# Supplementary Note: Sequential Mutations in a Minibinder to PqqD

The target is the pyrroloquinoline quinone biosynthesis protein PqqD from an unclassified member of Methanoregulaceae.

Target sequence: MGSSETVSGRGVLRKKDQIVLREEFDDWALLFDPDTGKVCGLNPVGVRVWKMIDGKRTVHDISMMVQDSYPDAPDSVLEDVTAFITEITEKGYATVL

Starting binder, the first template: DKKLSKKKKKKIFKKIVEIIEDRMKDADNREEMEKAFEEVLGNLKDLLEENLGDVDIDEIISL

This is the structural model for those sequences.
């Protein structure tokens, strides 16, 4: 459903209002949707991406911000960010506007 | 060194997600889901605070 907009990178990301972020495990975290019962584990990059979602930034904006934060990042980082965004959109934690 | 725990953290987190989602199968509404999430998370925090370098995945399941 959101895969097409996510792949294009033009869609603006917005967090679903009820999603709970729990940073209880050092630099890793959990996302929890109490409406669906779905849970997602976030590694440190995932936590960073999640915090960049503000209803104004596009998928492309977020991908570029992540790449800038890790100047030695391998070429695969953009693919990994895109895959993460696709997953959180498919699981209903975020929507593309 | 914390680098050794990176692969272990990933494995533990995958299992934590499985445990929580399995517990959610018994919840029928938002209130029950929030309650189940908080109960499981609380148990896991206690285990992790006591056993951070040596946590066995089977010990986590038994909670």
């Amino acid at each position: 459903m959101g895969s097409s907009e996510t792949v294009s990178g033009r869609g603006v990301l917005r967090k679903k209002d009820q999603i709970v972020l729990r940073e209880e495990f050092d630099d890793w975290a959990l996302l929890f949707d109490p409406d669906t019962g779905k849970v997602c584990g976030l590694n440190p990059v995932g936590v960073r991406v999640w915090k960049m979602i503000d209803g104004k930034r596009t998928v492309h904006d977020i991908s570029m911000m992540v790449q800038d934060s890790y100047p030695d990042a391998p070429d695969s980082v953009l693919e990994d960010v895109t895959a993460f965004i696709t997953e959180i959109t498919e699981k209903g934690y975020a929507t593309v506007l | 060194d914390k680098k050794l725990s990176k692969k272990k953290k990933k494995k533990i987190f995958k299992k934590i997600v499985e445990i929580i989602e399995d517990r959610m199968k018994d919840a029928d509404n938002r209130e029950e889901m929030e309650k189940a999430f908080e109960e499981v998370l609380g148990n896991l925090k206690d285990l992790l605070e006591e056993n951070l370098g040596d946590v066995d995945i089977d010990e986590i399941i038994s909670l």

Structures and binding effects reported here are all computed, and however plausible, none has been measured.

## Candidate 1: V17R and E38W

V17, on the binder's first helix, rests against target V39. E38, on the second helix, forms a salt bridge with target R22. V17R puts a charge in place of a small hydrophobic side chain, while E38W replaces an acid with a large aromatic. The pair is computed to be strongly unfavorable, and the template stands. The model places neither new residue reliably, so no contacts can be read. A likely factor is the loss of E38's negative charge opposite R22.

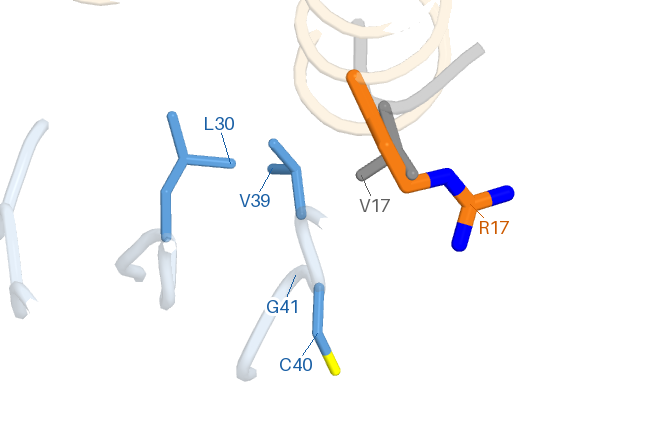
Close-up of V17R, with the old side chain in gray, the new one in orange and target residues L30, V39, C40 and G41 in blue. Here and below, any dashes link polar atoms that lie close in one sampled model; the text goes by what most predictions agree on, which may be fewer bonds.

## Candidate 2: I20Y and R30W

I20, on helix 1, lies against target V39. R30, on helix 2, covers target P34 and pairs with the acid D35. The mutations introduce two aromatics, a tyrosine and a tryptophan. Together they are computed to be strongly unfavorable, so the template is kept. Neither residue has a dependable modelled position. Tyrosine is bulkier than isoleucine and may not fit beside V39, but the pair cannot show which mutation matters more.

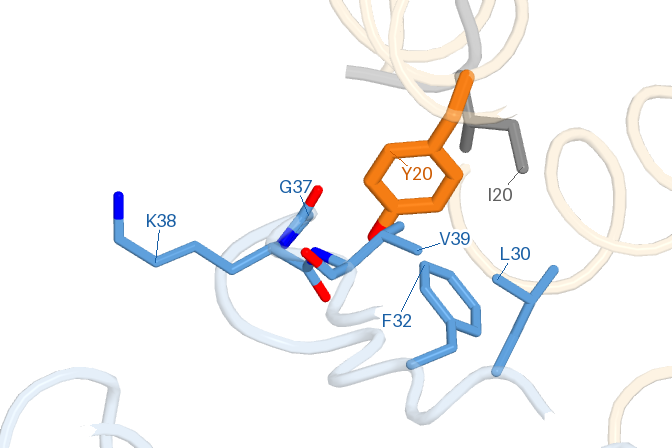
Close-up of I20Y, laid onto the earlier design's pose, with target residues L30, F32, G37, K38 and V39.

## Candidate 3: F13M and R30M

F13, on helix 1, touches target F25, W28, A29 and L30. R30 still covers P34 and pairs with D35. Both positions receive methionine, which is flexible and uncharged. The result is computed to be neutral, and the template does not change. M13 keeps F25, W28 and L30 but loses A29, while M30 stays against P34 and D35 without the salt bridge. Methionine is hydrophobic enough to preserve much of the packing, which may be why little changes.

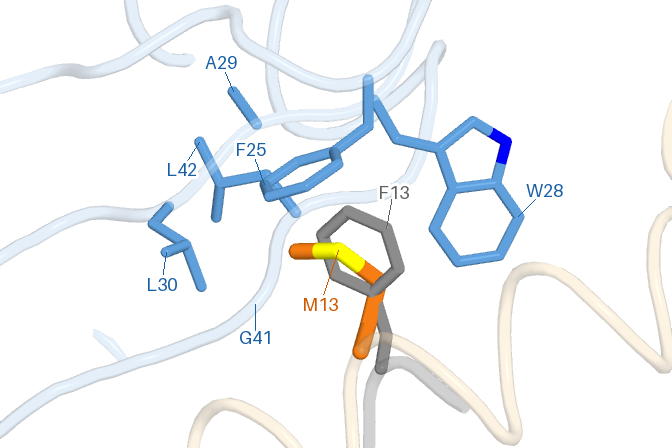
Close-up of F13M, with target residues F25, W28, A29, L30, G41 and L42.

## Candidate 4: K9R and K45D

K9, on helix 1, forms a salt bridge with target D27 and lies against W28. K45, on helix 2, pairs with target E24. K9R preserves the positive charge; K45D reverses it. This candidate is computed to be unfavorable, leaving the template as it was. R9 switches its salt bridge to D26, and D45 has no steady contact with the target. An aspartate near E24 probably sets like charges against each other, though the share owed to K9R is unknown.

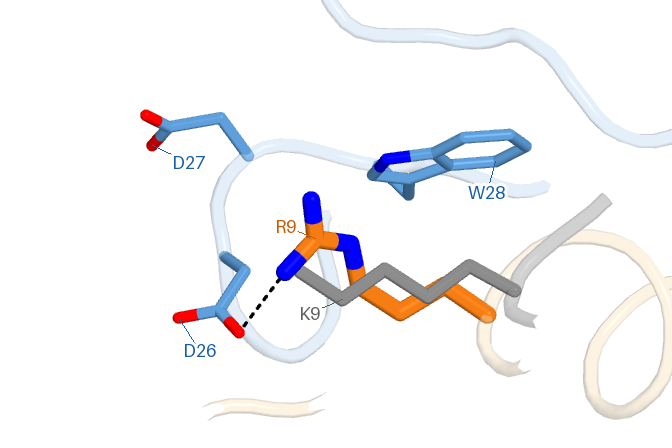
Close-up of K9R, with target residues D26, D27 and W28.

## Candidate 5: R30M and M33Y

R30 holds P34 and D35 on the target, and M33, also on helix 2, rests on T36 and G37. R30M removes a charge, and M33Y adds an aromatic ring. The combination is computed to be strongly unfavorable and is not carried forward. No trustworthy placement is available for either residue. Since R30M was neutral alongside F13M, tyrosine's bulk at position 33 is a plausible problem, but this pair does not isolate it.

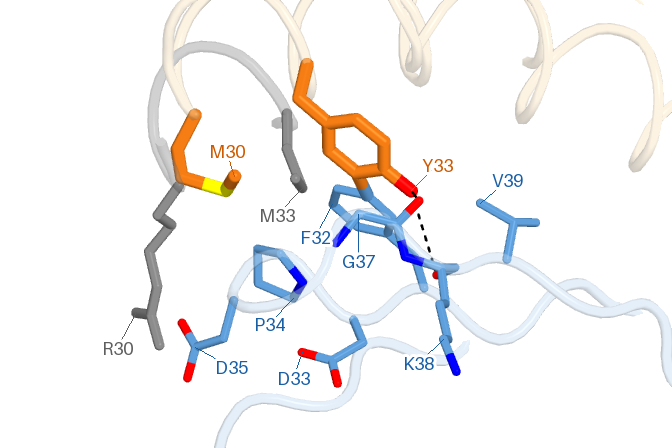
Close-up of M33Y and R30M, with target residues F32, D33, P34, D35, G37, K38 and V39.

## Candidate 6: R30K and M33Q

The same two positions change, starting from the same contacts: R30 with P34 and D35, M33 with T36 and G37. R30K keeps the positive charge, and M33Q exchanges a hydrophobic side chain for a neutral polar one. It is computed to be strongly unfavorable, and the template remains. The modelled positions are again too uncertain to interpret, and the contacts offer no explanation.

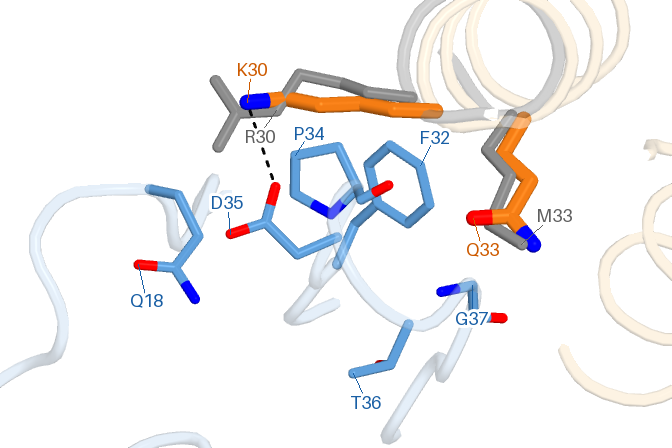
Close-up of M33Q and R30K, with target residues Q18, F32, P34, D35, T36 and G37.

## Candidate 7: I20V and F37D

I20 lies against target V39. F37, on helix 2, reaches target R22, L30, F32 and V39. I20V trims a hydrophobic side chain slightly, whereas F37D replaces an aromatic with an acid. The pair is computed to be strongly unfavorable, so neither mutation is retained. No reliable contacts can be assigned. The likelier cause is F37D, because a charged side chain is poorly suited to the hydrophobic surface of L30 and F32.

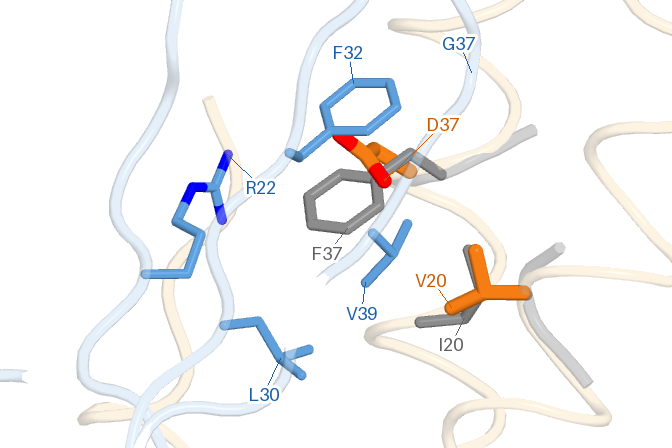
Close-up of F37D and I20V, laid onto the earlier design's pose, with target residues R22, L30, F32, G37 and V39.

## Candidate 8: M33R and K45H

M33 touches target T36 and G37, while K45 pairs with target E24. M33R introduces a long, positively charged side chain, and K45H replaces lysine with histidine. This candidate is computed to be favorable. It becomes the template, carrying R33 and H45 forward. R33 hydrogen-bonds to the backbone of P34 and D35 and lies against P34; H45 hydrogen-bonds to E24. Arginine's reach and polarity may help at this loop, but the gain belongs to the pair.

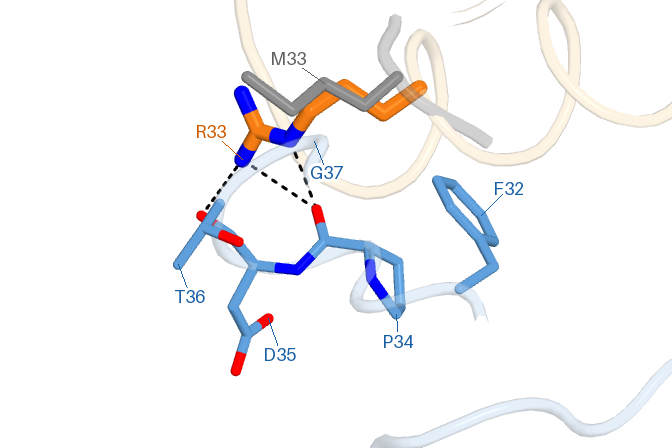
Close-up of M33R, with target residues F32, P34, D35, T36 and G37.

## Candidate 9: V17A and R30K

In the new template, V17 touches target V39 and C40, and R30 retains P34 and its salt bridge with D35. V17A shortens a hydrophobic side chain; R30K keeps the charge. The pair is computed to be unfavorable, so the template is unchanged. A17 keeps V39 but not C40, and K30 hydrogen-bonds to Q18 and stays on P34 without the D35 salt bridge. Alanine's smaller surface may contribute.

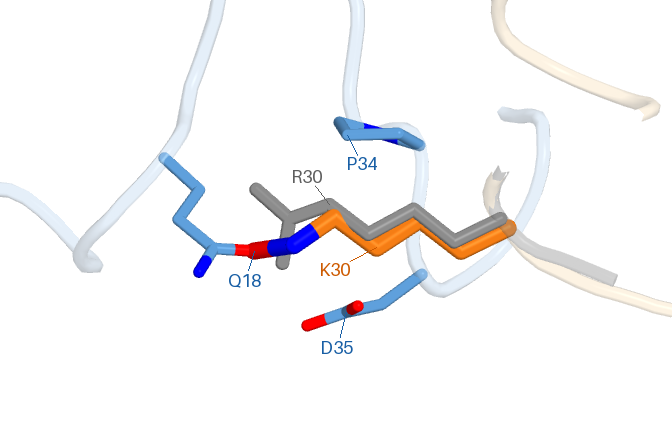
Close-up of R30K, with target residues Q18, P34 and D35.

## Candidate 10: F13I and I16Y

F13 touches target F25, W28, A29 and L30, and I16, one helical turn later, lies against L30. F13I replaces an aromatic with a branched aliphatic, while I16Y does the reverse. Together they are computed to be strongly favorable, and I13 and Y16 join R33 and H45 in the template. I13 reaches E24, F25, W28, L30 and G41; Y16 remains on L30. The compact I13 may settle more closely among these residues, but the two mutations were not separated.

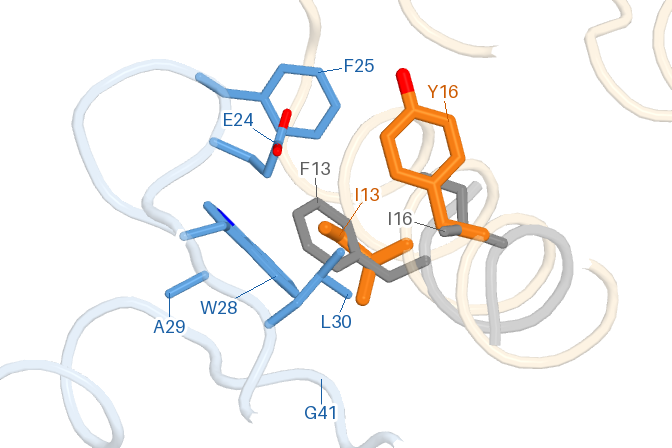
Close-up of F13I and I16Y, with target residues E24, F25, W28, A29, L30 and G41.

## Candidate 11: V17A and R30K

This pair from candidate 9 is now placed on the updated template, where V17 touches V39 and C40 and R30 holds P34 and D35. Here it is computed to be neutral, and the template stays. A17 keeps both of its contacts, while K30 rests on P34 but lacks the salt bridge. The same substitutions therefore appear to depend on their surroundings, and the contacts do not fully explain why.

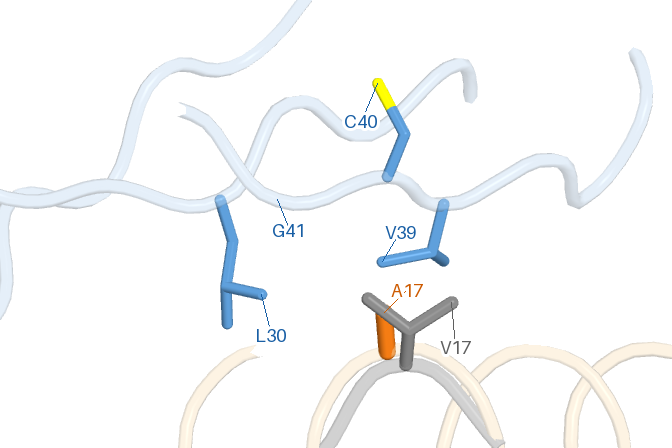
Close-up of V17A, with target residues L30, V39, C40 and G41.

## Candidate 12: K10R and V17A

K10, on helix 1, lies against target W28, and V17 touches V39 and C40. K10R exchanges one positive side chain for another; V17A removes some hydrophobic bulk. The outcome is computed to be neutral, with no change of template. Both new residues keep the contacts of those they replace, consistent with modest changes in chemistry.

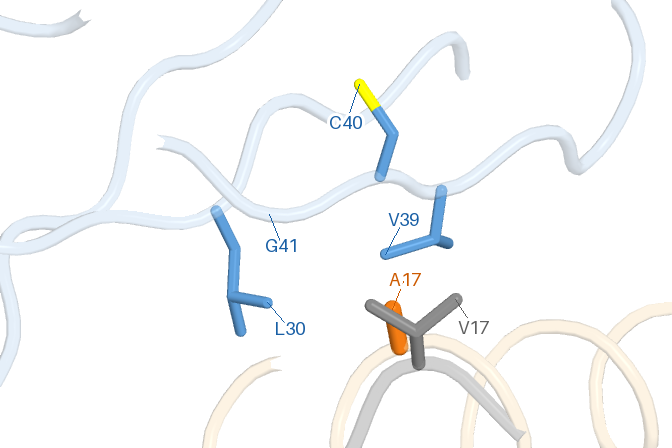
Close-up of V17A beside target residues L30, V39, C40 and G41.

## Candidate 13: E21W and R33N

E21, on helix 1, lies against target K38 and V39 and hydrogen-bonds to the backbone of V39. R33 hydrogen-bonds to the backbone of P34 and D35. E21W brings in a large aromatic, and R33N a shorter, neutral side chain. The pair is computed to be strongly unfavorable, so E21 and R33 stay. The modelled placement is unreliable. Losing E21's negative charge near K38 may matter, as may losing arginine's reach.

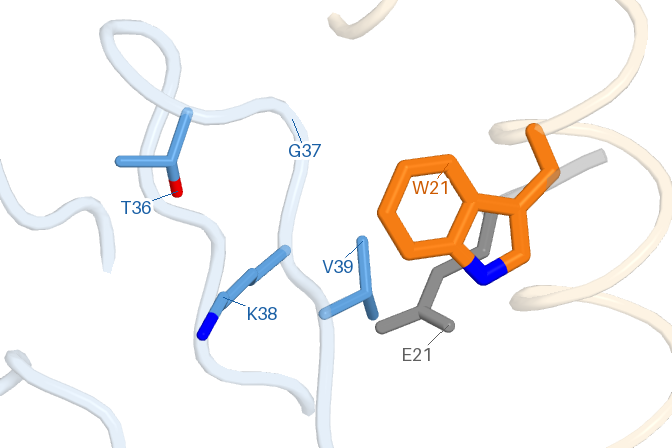
Close-up of E21W, with target residues T36, G37, K38 and V39.

## Candidate 14: E34D and F37L

E34, on helix 2, rests on target P34, and F37 touches R22 and F32. E34D shortens an acid, while F37L replaces the aromatic ring with a smaller aliphatic group. The candidate is computed to be unfavorable and the template holds. D34 only grazes F32 and P34, and L37 keeps F32 but loses R22. Reduced side-chain size at both positions is a reasonable explanation.

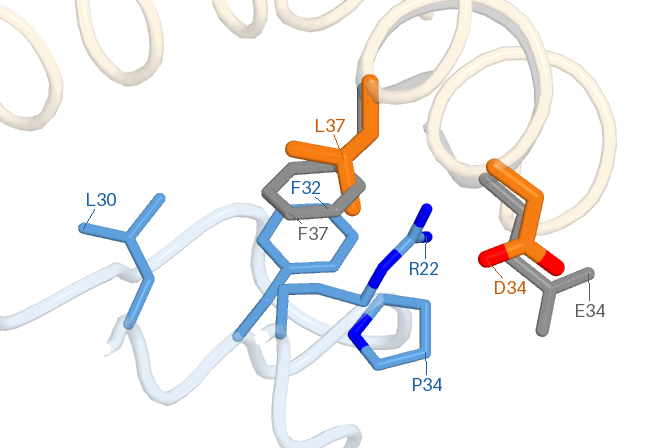
Close-up of F37L and E34D, with target residues R22, L30, F32 and P34.

## Candidate 15: K9W and E38I

K9 lies against target F25 and W28 and pairs with D27; E38 pairs with R22. K9W and E38I both replace a charged side chain with a hydrophobic one. Their combined effect is computed to be unfavorable, and neither is adopted. W9 contacts F25, D26 and W28, but I38 makes only slight contact with R22. Both salt bridges are gone, which probably outweighs the added hydrophobic surface.

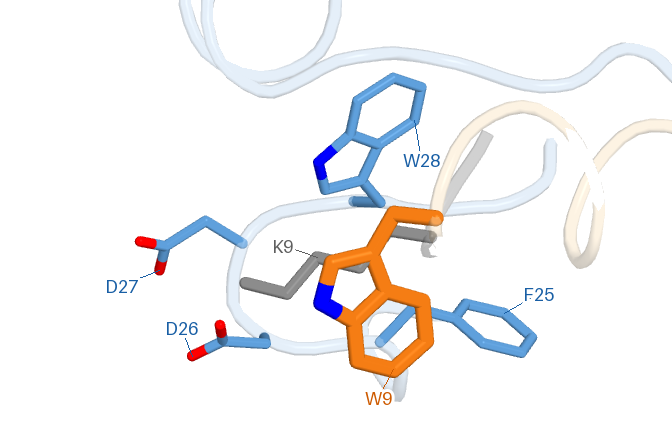
Close-up of K9W, with target residues F25, D26, D27 and W28.

## Candidate 16: K9L and I12V

K9 has the same contacts with F25, W28 and D27, and I12, also on helix 1, lies against F25. K9L removes a charge, and I12V removes a little bulk. This is computed to be unfavorable, so the template persists. L9 keeps F25 and W28, and V12 keeps F25, but the salt bridge with D27 disappears. That loss is a likely contributor.

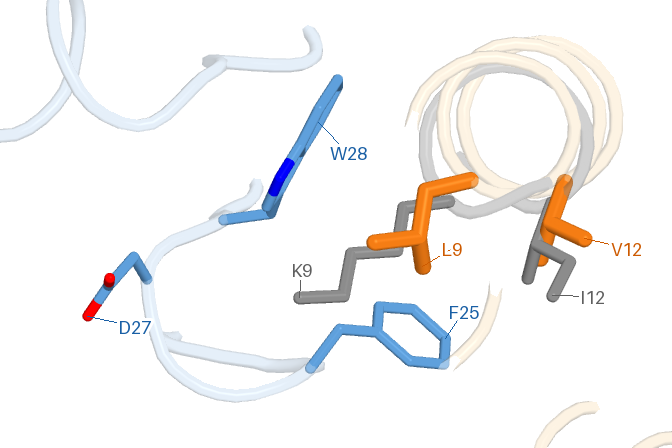
Close-up of K9L and I12V, with target residues F25, D27 and W28.

## Candidate 17: K6F and E21V

K6, near the start of helix 1, makes only marginal contact with target W28, while E21 engages K38 and V39. K6F adds an aromatic, and E21V replaces an acid with a small hydrophobic residue. The pair is computed to be unfavorable and is set aside. F6 gains firmer contact with W28, but V21 hardly meets V39 and loses both K38 and the hydrogen bond. The lost polar interaction may outweigh the gain at F6.

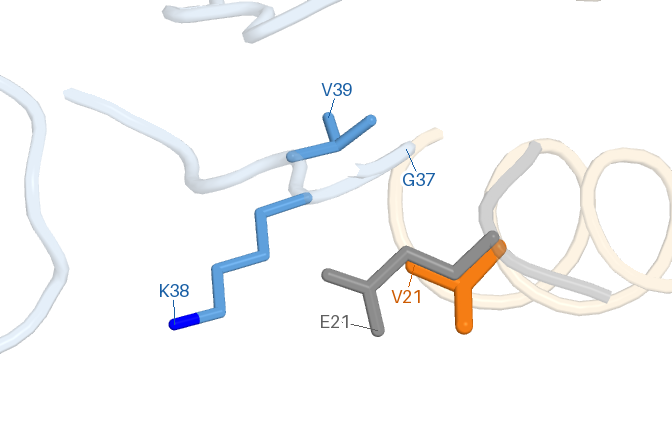
Close-up of E21V, with target residues G37, K38 and V39.

## Candidate 18: E21M and F37I

E21 again starts with K38 and V39, and F37 with R22 and F32. E21M substitutes a flexible, uncharged side chain; F37I substitutes a branched aliphatic for the aromatic. Together they are computed to be strongly unfavorable, and the template is retained. Neither new residue is placed with confidence. Loss of the acid near K38 and of the ring near F32 are both possible causes.

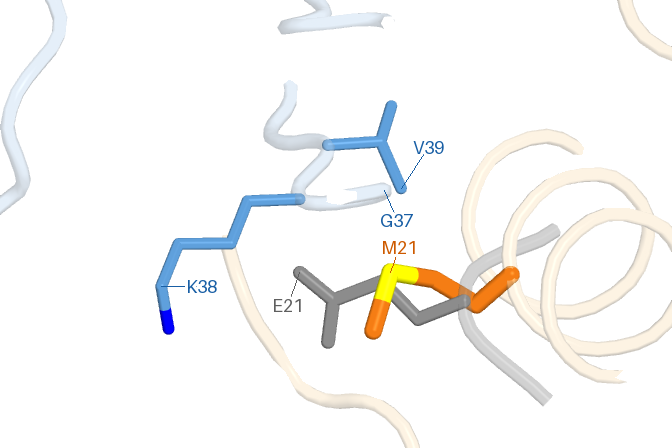
Close-up of E21M, with target residues G37, K38 and V39.

## Final design and lessons

The overall best is candidate 10, which carries M33R, K45H, F13I and I16Y and is computed to be strongly favorable relative to the starting binder.

Final binder: DKKLSKKKKKKIIKKYVEIIEDRMKDADNREEREKAFEEVLGNLHDLLEENLGDVDIDEIISL

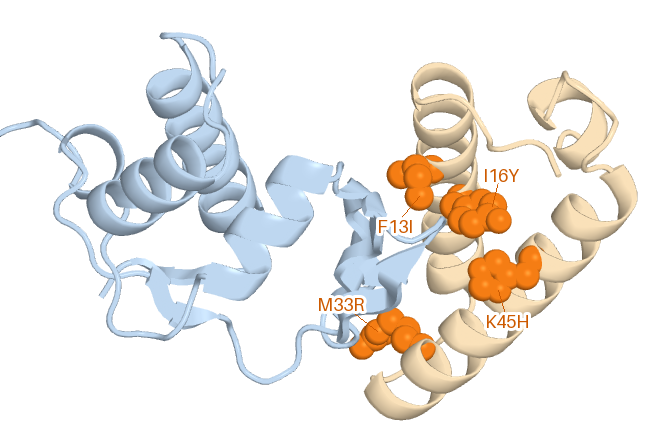
The whole final complex, with the target in pale blue, the binder in pale orange and the side chains that differ from the start as orange spheres.

The predictions favor a binder that matches a hydrophobic surface with hydrophobic side chains and surrounds it with well-placed charges. On helix 1, I12, I13 and Y16 cover target F25, W28 and L30, while V17 and I20 lie against V39. Isoleucine at 13 and tyrosine at 16 are favored as a pair. Alanine at 17 is tolerated in the final template but not in the earlier one, at least alongside R30K. On helix 2, the predictions favor an aromatic at 37, facing R22 and F32: aspartate, leucine and isoleucine all appear in unfavorable pairs.

Charge should complement the target. A lysine at 9 suits D27, and glutamates at 21 and 38 suit K38 and R22; every replacement tried at these three positions falls in an unfavorable candidate, though always with a partner mutation. At 45, histidine near E24 is part of a favorable pair, whereas aspartate is part of an unfavorable one. At 33, arginine is favored near P34 and D35 over tyrosine, glutamine or asparagine, with the same caution about pairs. Position 30 is more forgiving, since lysine and methionine each occur in a neutral candidate.

What to avoid, on these predictions, is acid beside E24, charge against the hydrophobic surface, and hydrophobic replacements that give up a salt bridge. Because every candidate changes two residues, these remain inferences to test one mutation at a time.